The target is a GIY-YIG domain-containing protein, or possibly one domain of it, from candidate phyla bacteria.

Target sequence: MYYVYVIKSESGRIYVGRTSDLKRRIEEHQNGKNRTTKRMGKIRLIFYEAFLAKEDSIRRERYFKTNPGKKSLKLILRESIMLQSIIK

Starting minibinder sequence: EEDEDVLIVTIPLPKDSLPDLERAIRTAREVAELTGATKVRVTLVIDDRAYTVPLSEASELLRRILAE

Folding the sequences together gives this model.
Amino acid sequence: MYYVYVIKSESGRIYVGRTSDLKRRIEEHQNGKNRTTKRMGKIRLIFYEAFLAKEDSIRRERYFKTNPGKKSLKLILRESIMLQSIIK
Amino acid sequence: EEDEDVLIVTIPLPKDSLPDLERAIRTAREVAELTGATKVRVTLVIDDRAYTVPLSEASELLRRILAE
């Protein structure tokens, strides 16, 4: 099973990732063992999607990294984004 | 308003993938514990139908869908 996931920093920055081992990847982010997200400070998992086909997960990750994809994520994650950024 | 850790999970799997559906729900519980999420909303997308429920209701919903 393949996963596309989204994590958010305290400052509101988001990171889109893909993995076949979601729990291990989350543990790596929480323990500061991912170079890209280590610089984001404290992070929280706010979304993920499960796929049987690897290619579907690749296509979904690629989409979420585009400008239209990021706008779509903001709509999907409106409740999660609002809870972390109540002042917005 | 109170601070809550909200996690949104989408599980778009076919109806005939029952073991995968059960595993995906179990994974969502494990991930919620790992991340400390206090509110988890799950969207099951089964045979082009979407069902959104709290995680605590996901297994019962799945049983209901498959029992028809």

All structures and binding effects described here were predicted by computation, and none was measured.

## Variant 1: L13Q/R23L

Leu13, in the binder's first strand, rested against target Met1 and Leu52, while Arg23, in its first helix, grazed Met1. The variant scored below the starting design. Gln13 hydrogen-bonded to the backbone of target Ala50 and touched Phe51 and Leu52, but left Met1. Binder Glu30 also lost its salt bridge to target Lys23, which may have contributed.

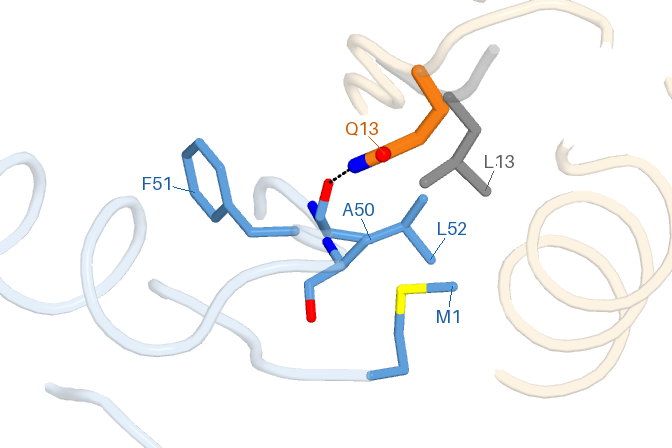
L13Q beside target Met1, Ala50, Phe51 and Leu52, with the old side chain gray, the new one orange and target residues blue. Only one of the repeated predictions is pictured each time, with dashes for its possible hydrogen bonds; the text goes by what most predictions agree on, which may be fewer bonds.

## Variant 2: D20A/A28M/L34F

Along the binder's helix, Asp20 touched target Met1 and Leu52, Ala28 made a backbone hydrogen bond to target Tyr48, and Leu34 lay against target Lys23, Ile26 and Glu27. Predicted affinity fell sharply, and no reliable complex emerged. Larger side chains at 28 and 34 may have crowded the interface.

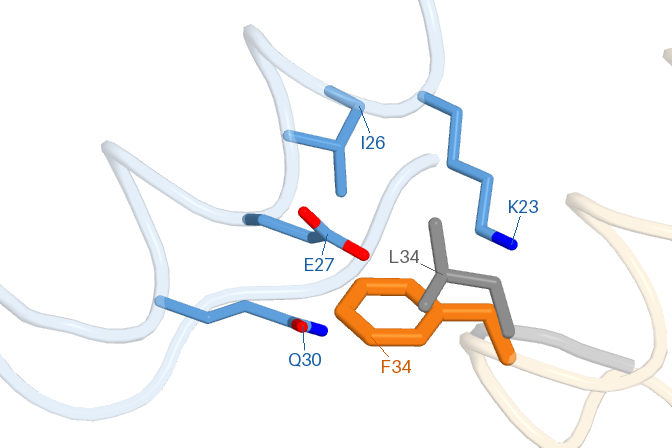
L34F with target Lys23, Ile26, Glu27 and Gln30.

## Variant 3: L7K/D20Y/L34V

Binder Leu7 nestled against the target strand from Leu45 to Tyr48, while Asp20 and Leu34 made the helix contacts just described. This variant scored far below the starting design and could not be placed with confidence. A lysine charge on that hydrophobic strand is one plausible cause.

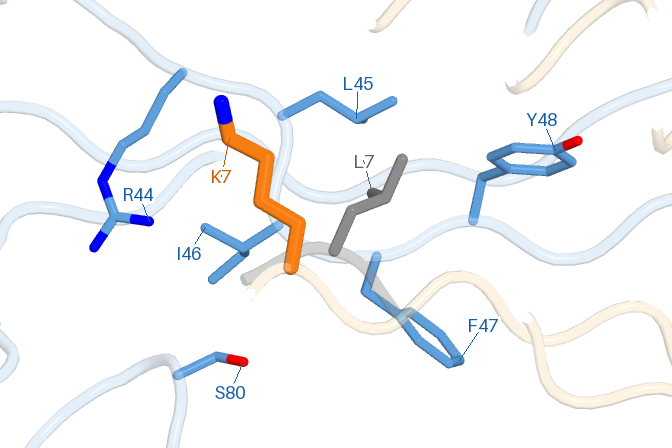
L7K with target Arg44 through Tyr48 and Ser80.

## Variant 4: D5H/T10R

Binder Asp5 formed a salt bridge with target Arg44. Binder Thr10 touched target Glu49 and paired, backbone to backbone, with Tyr48 and Ala50. Predicted affinity rose, and both substitutions were carried forward.

His5 stayed against target Arg44 and hydrogen-bonded to the Leu45 backbone. Arg10 kept the strand pairing, lay along target Phe47 and formed a salt bridge with Glu49. These gains probably outweighed repulsion from nearby target Arg60, though neither substitution was tested alone.

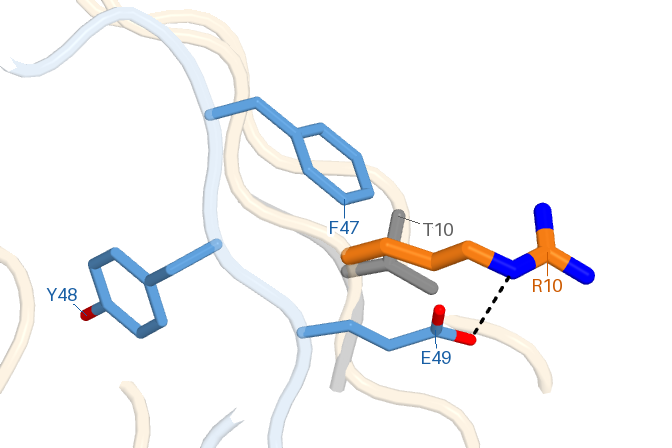
T10R with target Phe47, Tyr48 and Glu49.

## Variant 5: E4T/H5M/D20W

Binder Glu4 brushed target Arg44 and Gln84, His5 bonded to target Leu45, and Asp20 met target Met1 and Leu52. The result scored far below the best design so far. Trp20 kept the same partners, but Met5 lacked the hydrogen bond, and the salt bridges from binder Asp3 to target Arg44 and binder Glu30 to target Lys23 disappeared. These polar losses may explain part of the drop.

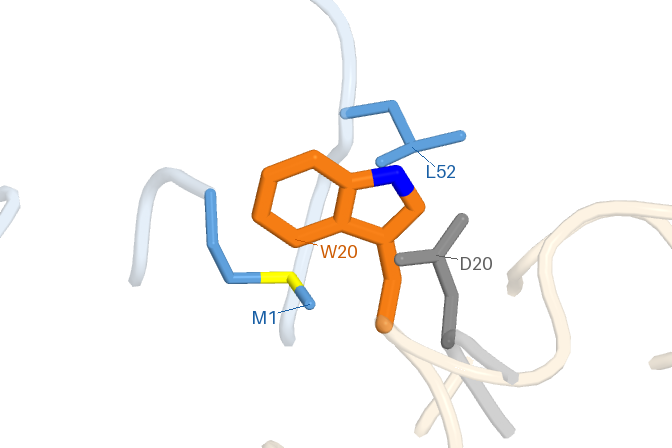
D20W with target Met1 and Leu52.

## Variant 6: L7F/L13V/R41A

Binder Leu7 sat on the target strand, Leu13 met target Met1 and Leu52, and Arg41, in the second strand, skimmed target Glu79. Predicted affinity fell. Phe7 lost target Phe47, Val13 hardly reached target Leu52, and Ala41 had no stable contact. Looser packing along the first strand is a likely reason.

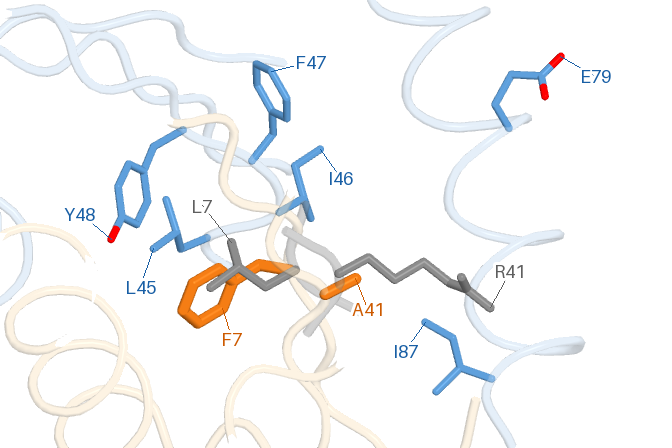
L7F/R41A with target Leu45 through Tyr48, Glu79 and Ile87.

## Variant 7: H5D/R10T/V31I

Binder His5 and Arg10, partners of target Leu45 and Glu49, reverted to their starting residues. Binder Val31 had lain among target Leu22, Ile26 and Tyr48. The variant scored below the best design so far. Ile31 traded target Ile26 for Lys23, and the reversions removed the Leu45 hydrogen bond and Glu49 salt bridge, probably undoing the earlier gain.

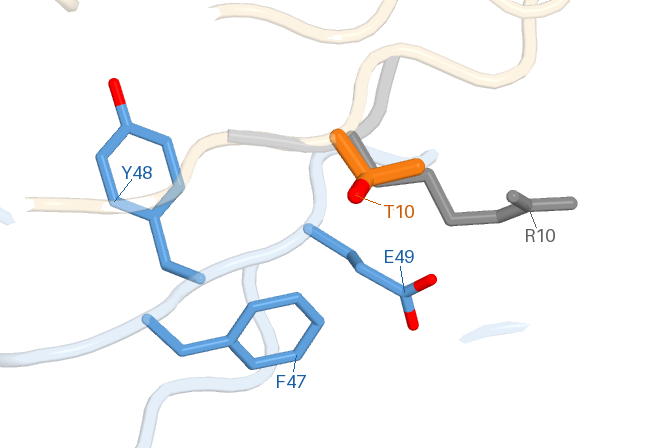
R10T with target Phe47, Tyr48 and Glu49.

## Variant 8: L13Y/R23V/A24T

Binder Leu13 contacted target Met1 and Leu52, whereas helix residues Arg23 and Ala24 only grazed the target around Met1. Predicted affinity fell. Tyr13 retained only Leu52, and binder Pro14 and Asp20 lost their hold on this patch, suggesting that the combination disturbed the local fit.

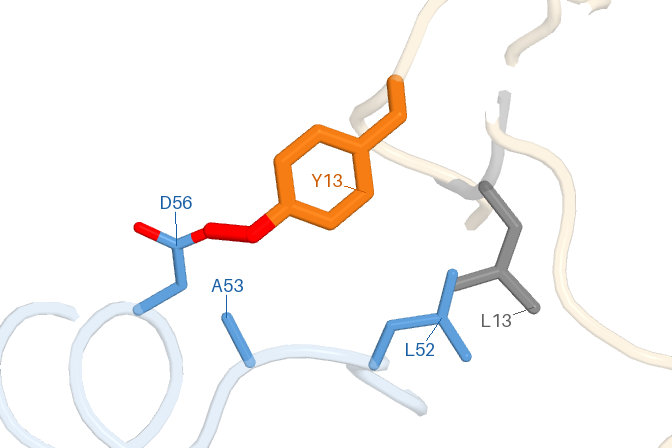
L13Y with target Leu52, Ala53 and Asp56, the old binder overlaid on the new pose.

## Variant 9: H5I/R10E

Binder His5 supplied the hydrogen bond to target Leu45, and Arg10 the salt bridge to target Glu49. With both replaced, the variant scored below the best design so far. Strand pairing survived, but both side-chain bonds were gone. Glu10 also set a negative charge beside Glu49, where repulsion would be expected.

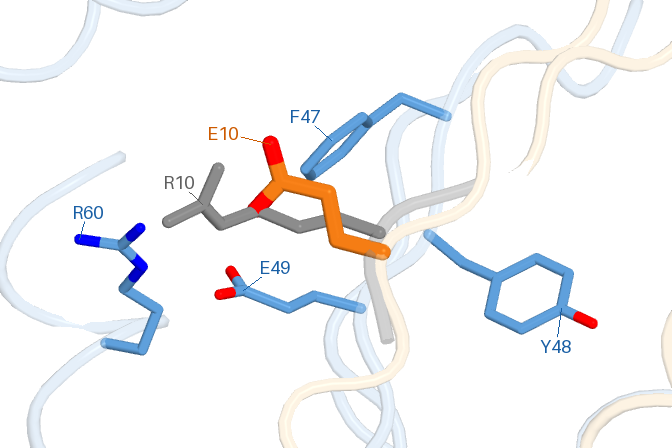
R10E with target Phe47, Tyr48, Glu49 and Arg60.

## Variant 10: E2K/R10P/D20H

Binder Glu2 lightly touched target Lys88, Arg10 paired with the target strand, and Asp20 rested on target Met1 and Leu52. Predicted affinity fell steeply. The binder shifted, and Pro10 touched only target Phe51. Proline has no backbone NH to donate, so it probably broke the pairing with target Tyr48 and Ala50.

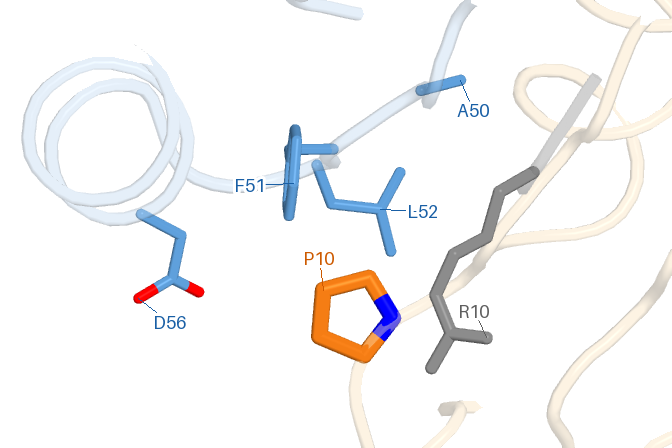
R10P with target Ala50, Phe51, Leu52 and Asp56, the old binder overlaid on the new pose.

## Variant 11: H5G/R10T/T27E

Binder His5 engaged target Arg44 and Leu45, Arg10 engaged target Phe47 and Glu49, and Thr27 just reached target Tyr3 and Tyr48. This combination scored below the best design so far. Glu27 gained a hydrogen bond to target Tyr3, apparently too little to offset the side-chain contacts lost at binder positions 5 and 10.

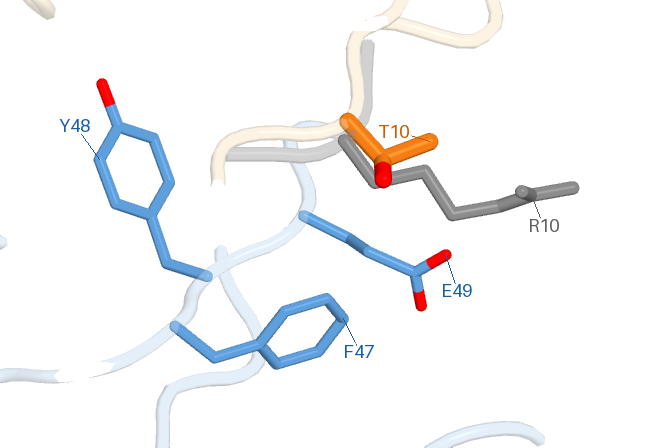
R10T beside target Phe47, Tyr48 and Glu49.

## Variant 12: V6E/V9E/R10M

In the binder's first strand, Val6 touched target Ser80, Val9 lay on target Tyr48, and Arg10 bridged to target Glu49. A large fall in predicted affinity followed, with no dependable model of the complex. Adding acidic side chains while removing arginine likely suited the largely hydrophobic target strand and its Glu49 poorly.

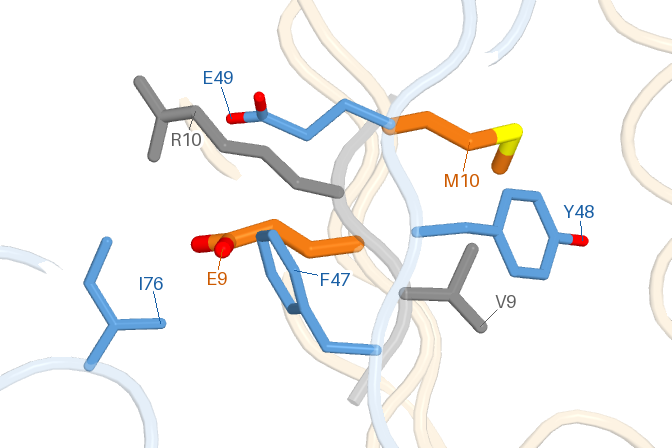
V9E/R10M with target Phe47, Tyr48, Glu49 and Ile76.

## Variant 13: D3N/L13F

Binder Asp3 formed a salt bridge with target Arg44, and Leu13 touched target Met1 and Leu52. The variant scored about level with the best design so far and was not kept. Phe13 added contacts with target Ala50 and Phe51, while Asn3 lost the salt bridge. The effects may have cancelled, or both may have been small.

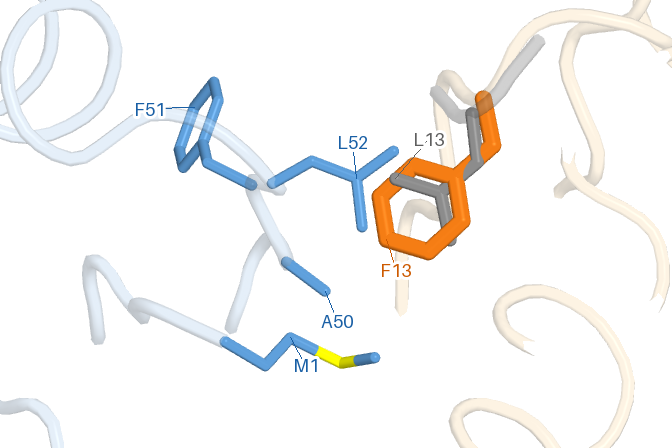
L13F with target Met1, Ala50, Phe51 and Leu52.

## Variant 14: I8L/P12V/K39R

Binder Ile8 paired with the backbone of target Ile46 and Tyr48 and touched Phe47 and Leu77. Binder Pro12 rested on target Glu49, and Lys39 formed a salt bridge with target Glu79. Predicted affinity rose, and all three substitutions were carried forward.

Leu8 kept the pairing and exchanged target Phe47 for Ser80, while Arg39 lost the salt bridge. Val12 touched target Phe51 and made a new backbone hydrogen bond with Ala50. Valine has the NH that proline lacks, so extended strand pairing is a plausible explanation, although P12V was not isolated.

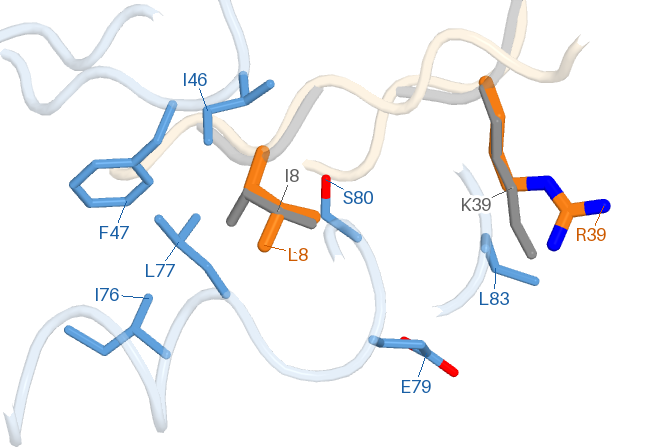
I8L/K39R with target Ile46, Phe47, Leu77, Glu79, Ser80 and Leu83.

## Variant 15: H5G/S17A/T35V

Binder His5 contacted target Arg44 and Leu45, loop residue Ser17 brushed target Leu52, and Thr35 lay against target Ile26 and Leu45. Predicted affinity held about steady, and the substitutions were dropped. Val35 kept only Leu45, and Gly5 lost the hydrogen bond. This tolerance hints that Arg10 mattered more than His5 in variant 4.

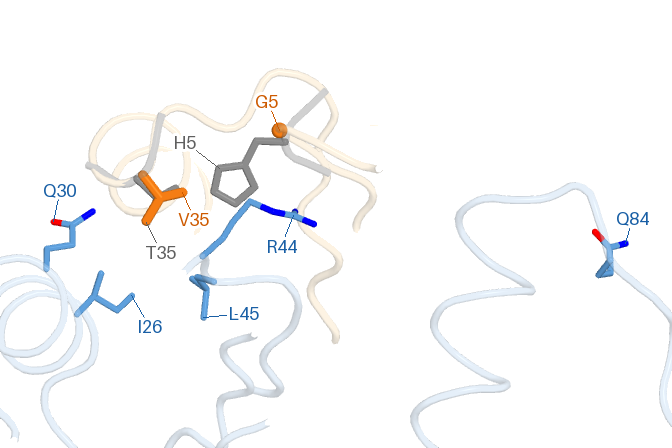
H5G/T35V with target Ile26, Gln30, Arg44, Leu45 and Gln84.

## Variant 16: T27E/T35V

On the binder's helix, Thr27 skimmed target Tyr3 and Tyr48, and Thr35 met target Ile26 and Leu45. The pair scored about the same as the best design so far, which stayed unchanged. Val35 kept both partners and Glu27 bonded to target Tyr3, but binder Val31 lost target Leu22 and Ile26, perhaps offsetting any gain.

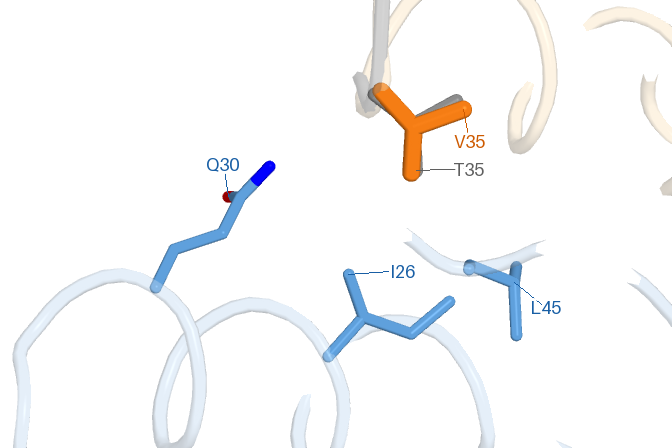
T35V with target Ile26, Gln30 and Leu45.

## Variant 17: L13A/T27E/L34Q

Binder Leu13 touched target Met1 and Leu52, Thr27 grazed target Tyr3, and Leu34 lay on target Lys23, Ile26 and Glu27. Predicted affinity was essentially unchanged, and the variant was not kept. Ala13 retained only Leu52, Glu27 bonded to Tyr3, and Gln34 stayed against Lys23 and Ile26 while bonding to the Lys23 backbone. The new hydrogen bonds may have compensated for reduced packing.

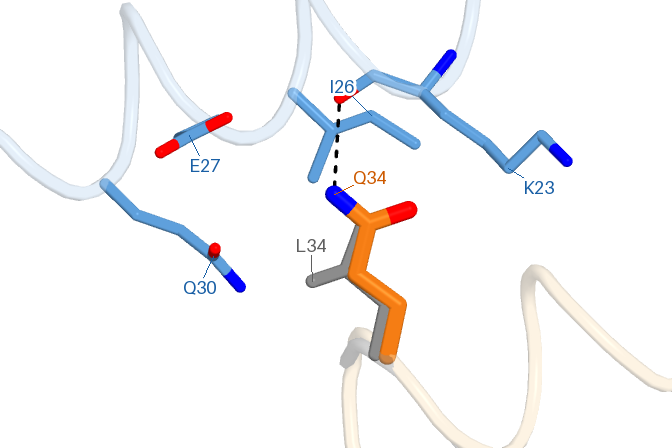
L34Q with target Lys23, Ile26, Glu27 and Gln30.

## The final design

The best design overall was variant 14, carrying D5H/I8L/T10R/P12V/K39R. It scored far above the starting design, and its interface was modelled with confidence.

Final sequence: EEDEHVLLVRIVLPKDSLPDLERAIRTAREVAELTGATRVRVTLVIDDRAYTVPLSEASELLRRILAE

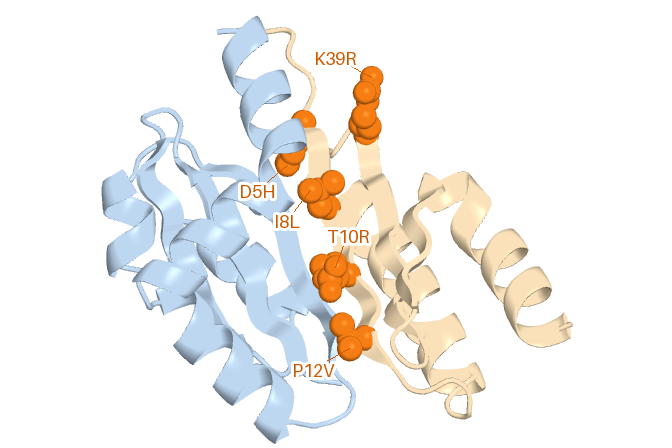
The final complex, with the target pale blue, the binder pale orange and side chains that differ from the start as orange spheres.

## What this target wants

The predictions favor a binder strand whose backbone pairs with target Ile46, Tyr48 and Ala50 through positions 8, 10 and 12, with no proline at 10 or 12. They favor aliphatic side chains at binder positions 6 to 9 and 12, and arginine at 10 to reach target Phe47 and Glu49. Combinations that put charges at 6, 7 or 9, or removed Arg10, all scored lower.

The binder's helix covered the area around target Ile26 with Val31, Leu34 and Thr35, while Glu30 paired with target Lys23. Glutamate at 27, glutamine at 34 and valine at 35 were tolerated without a predicted gain. At binder position 13, beside target Leu52, leucine served, phenylalanine and alanine were tolerated, and glutamine, valine and tyrosine appeared only in lower-scoring combinations. The predictions also favor keeping binder Asp20: every variant that replaced it scored far lower, although each carried other substitutions and its contacts do not explain the pattern.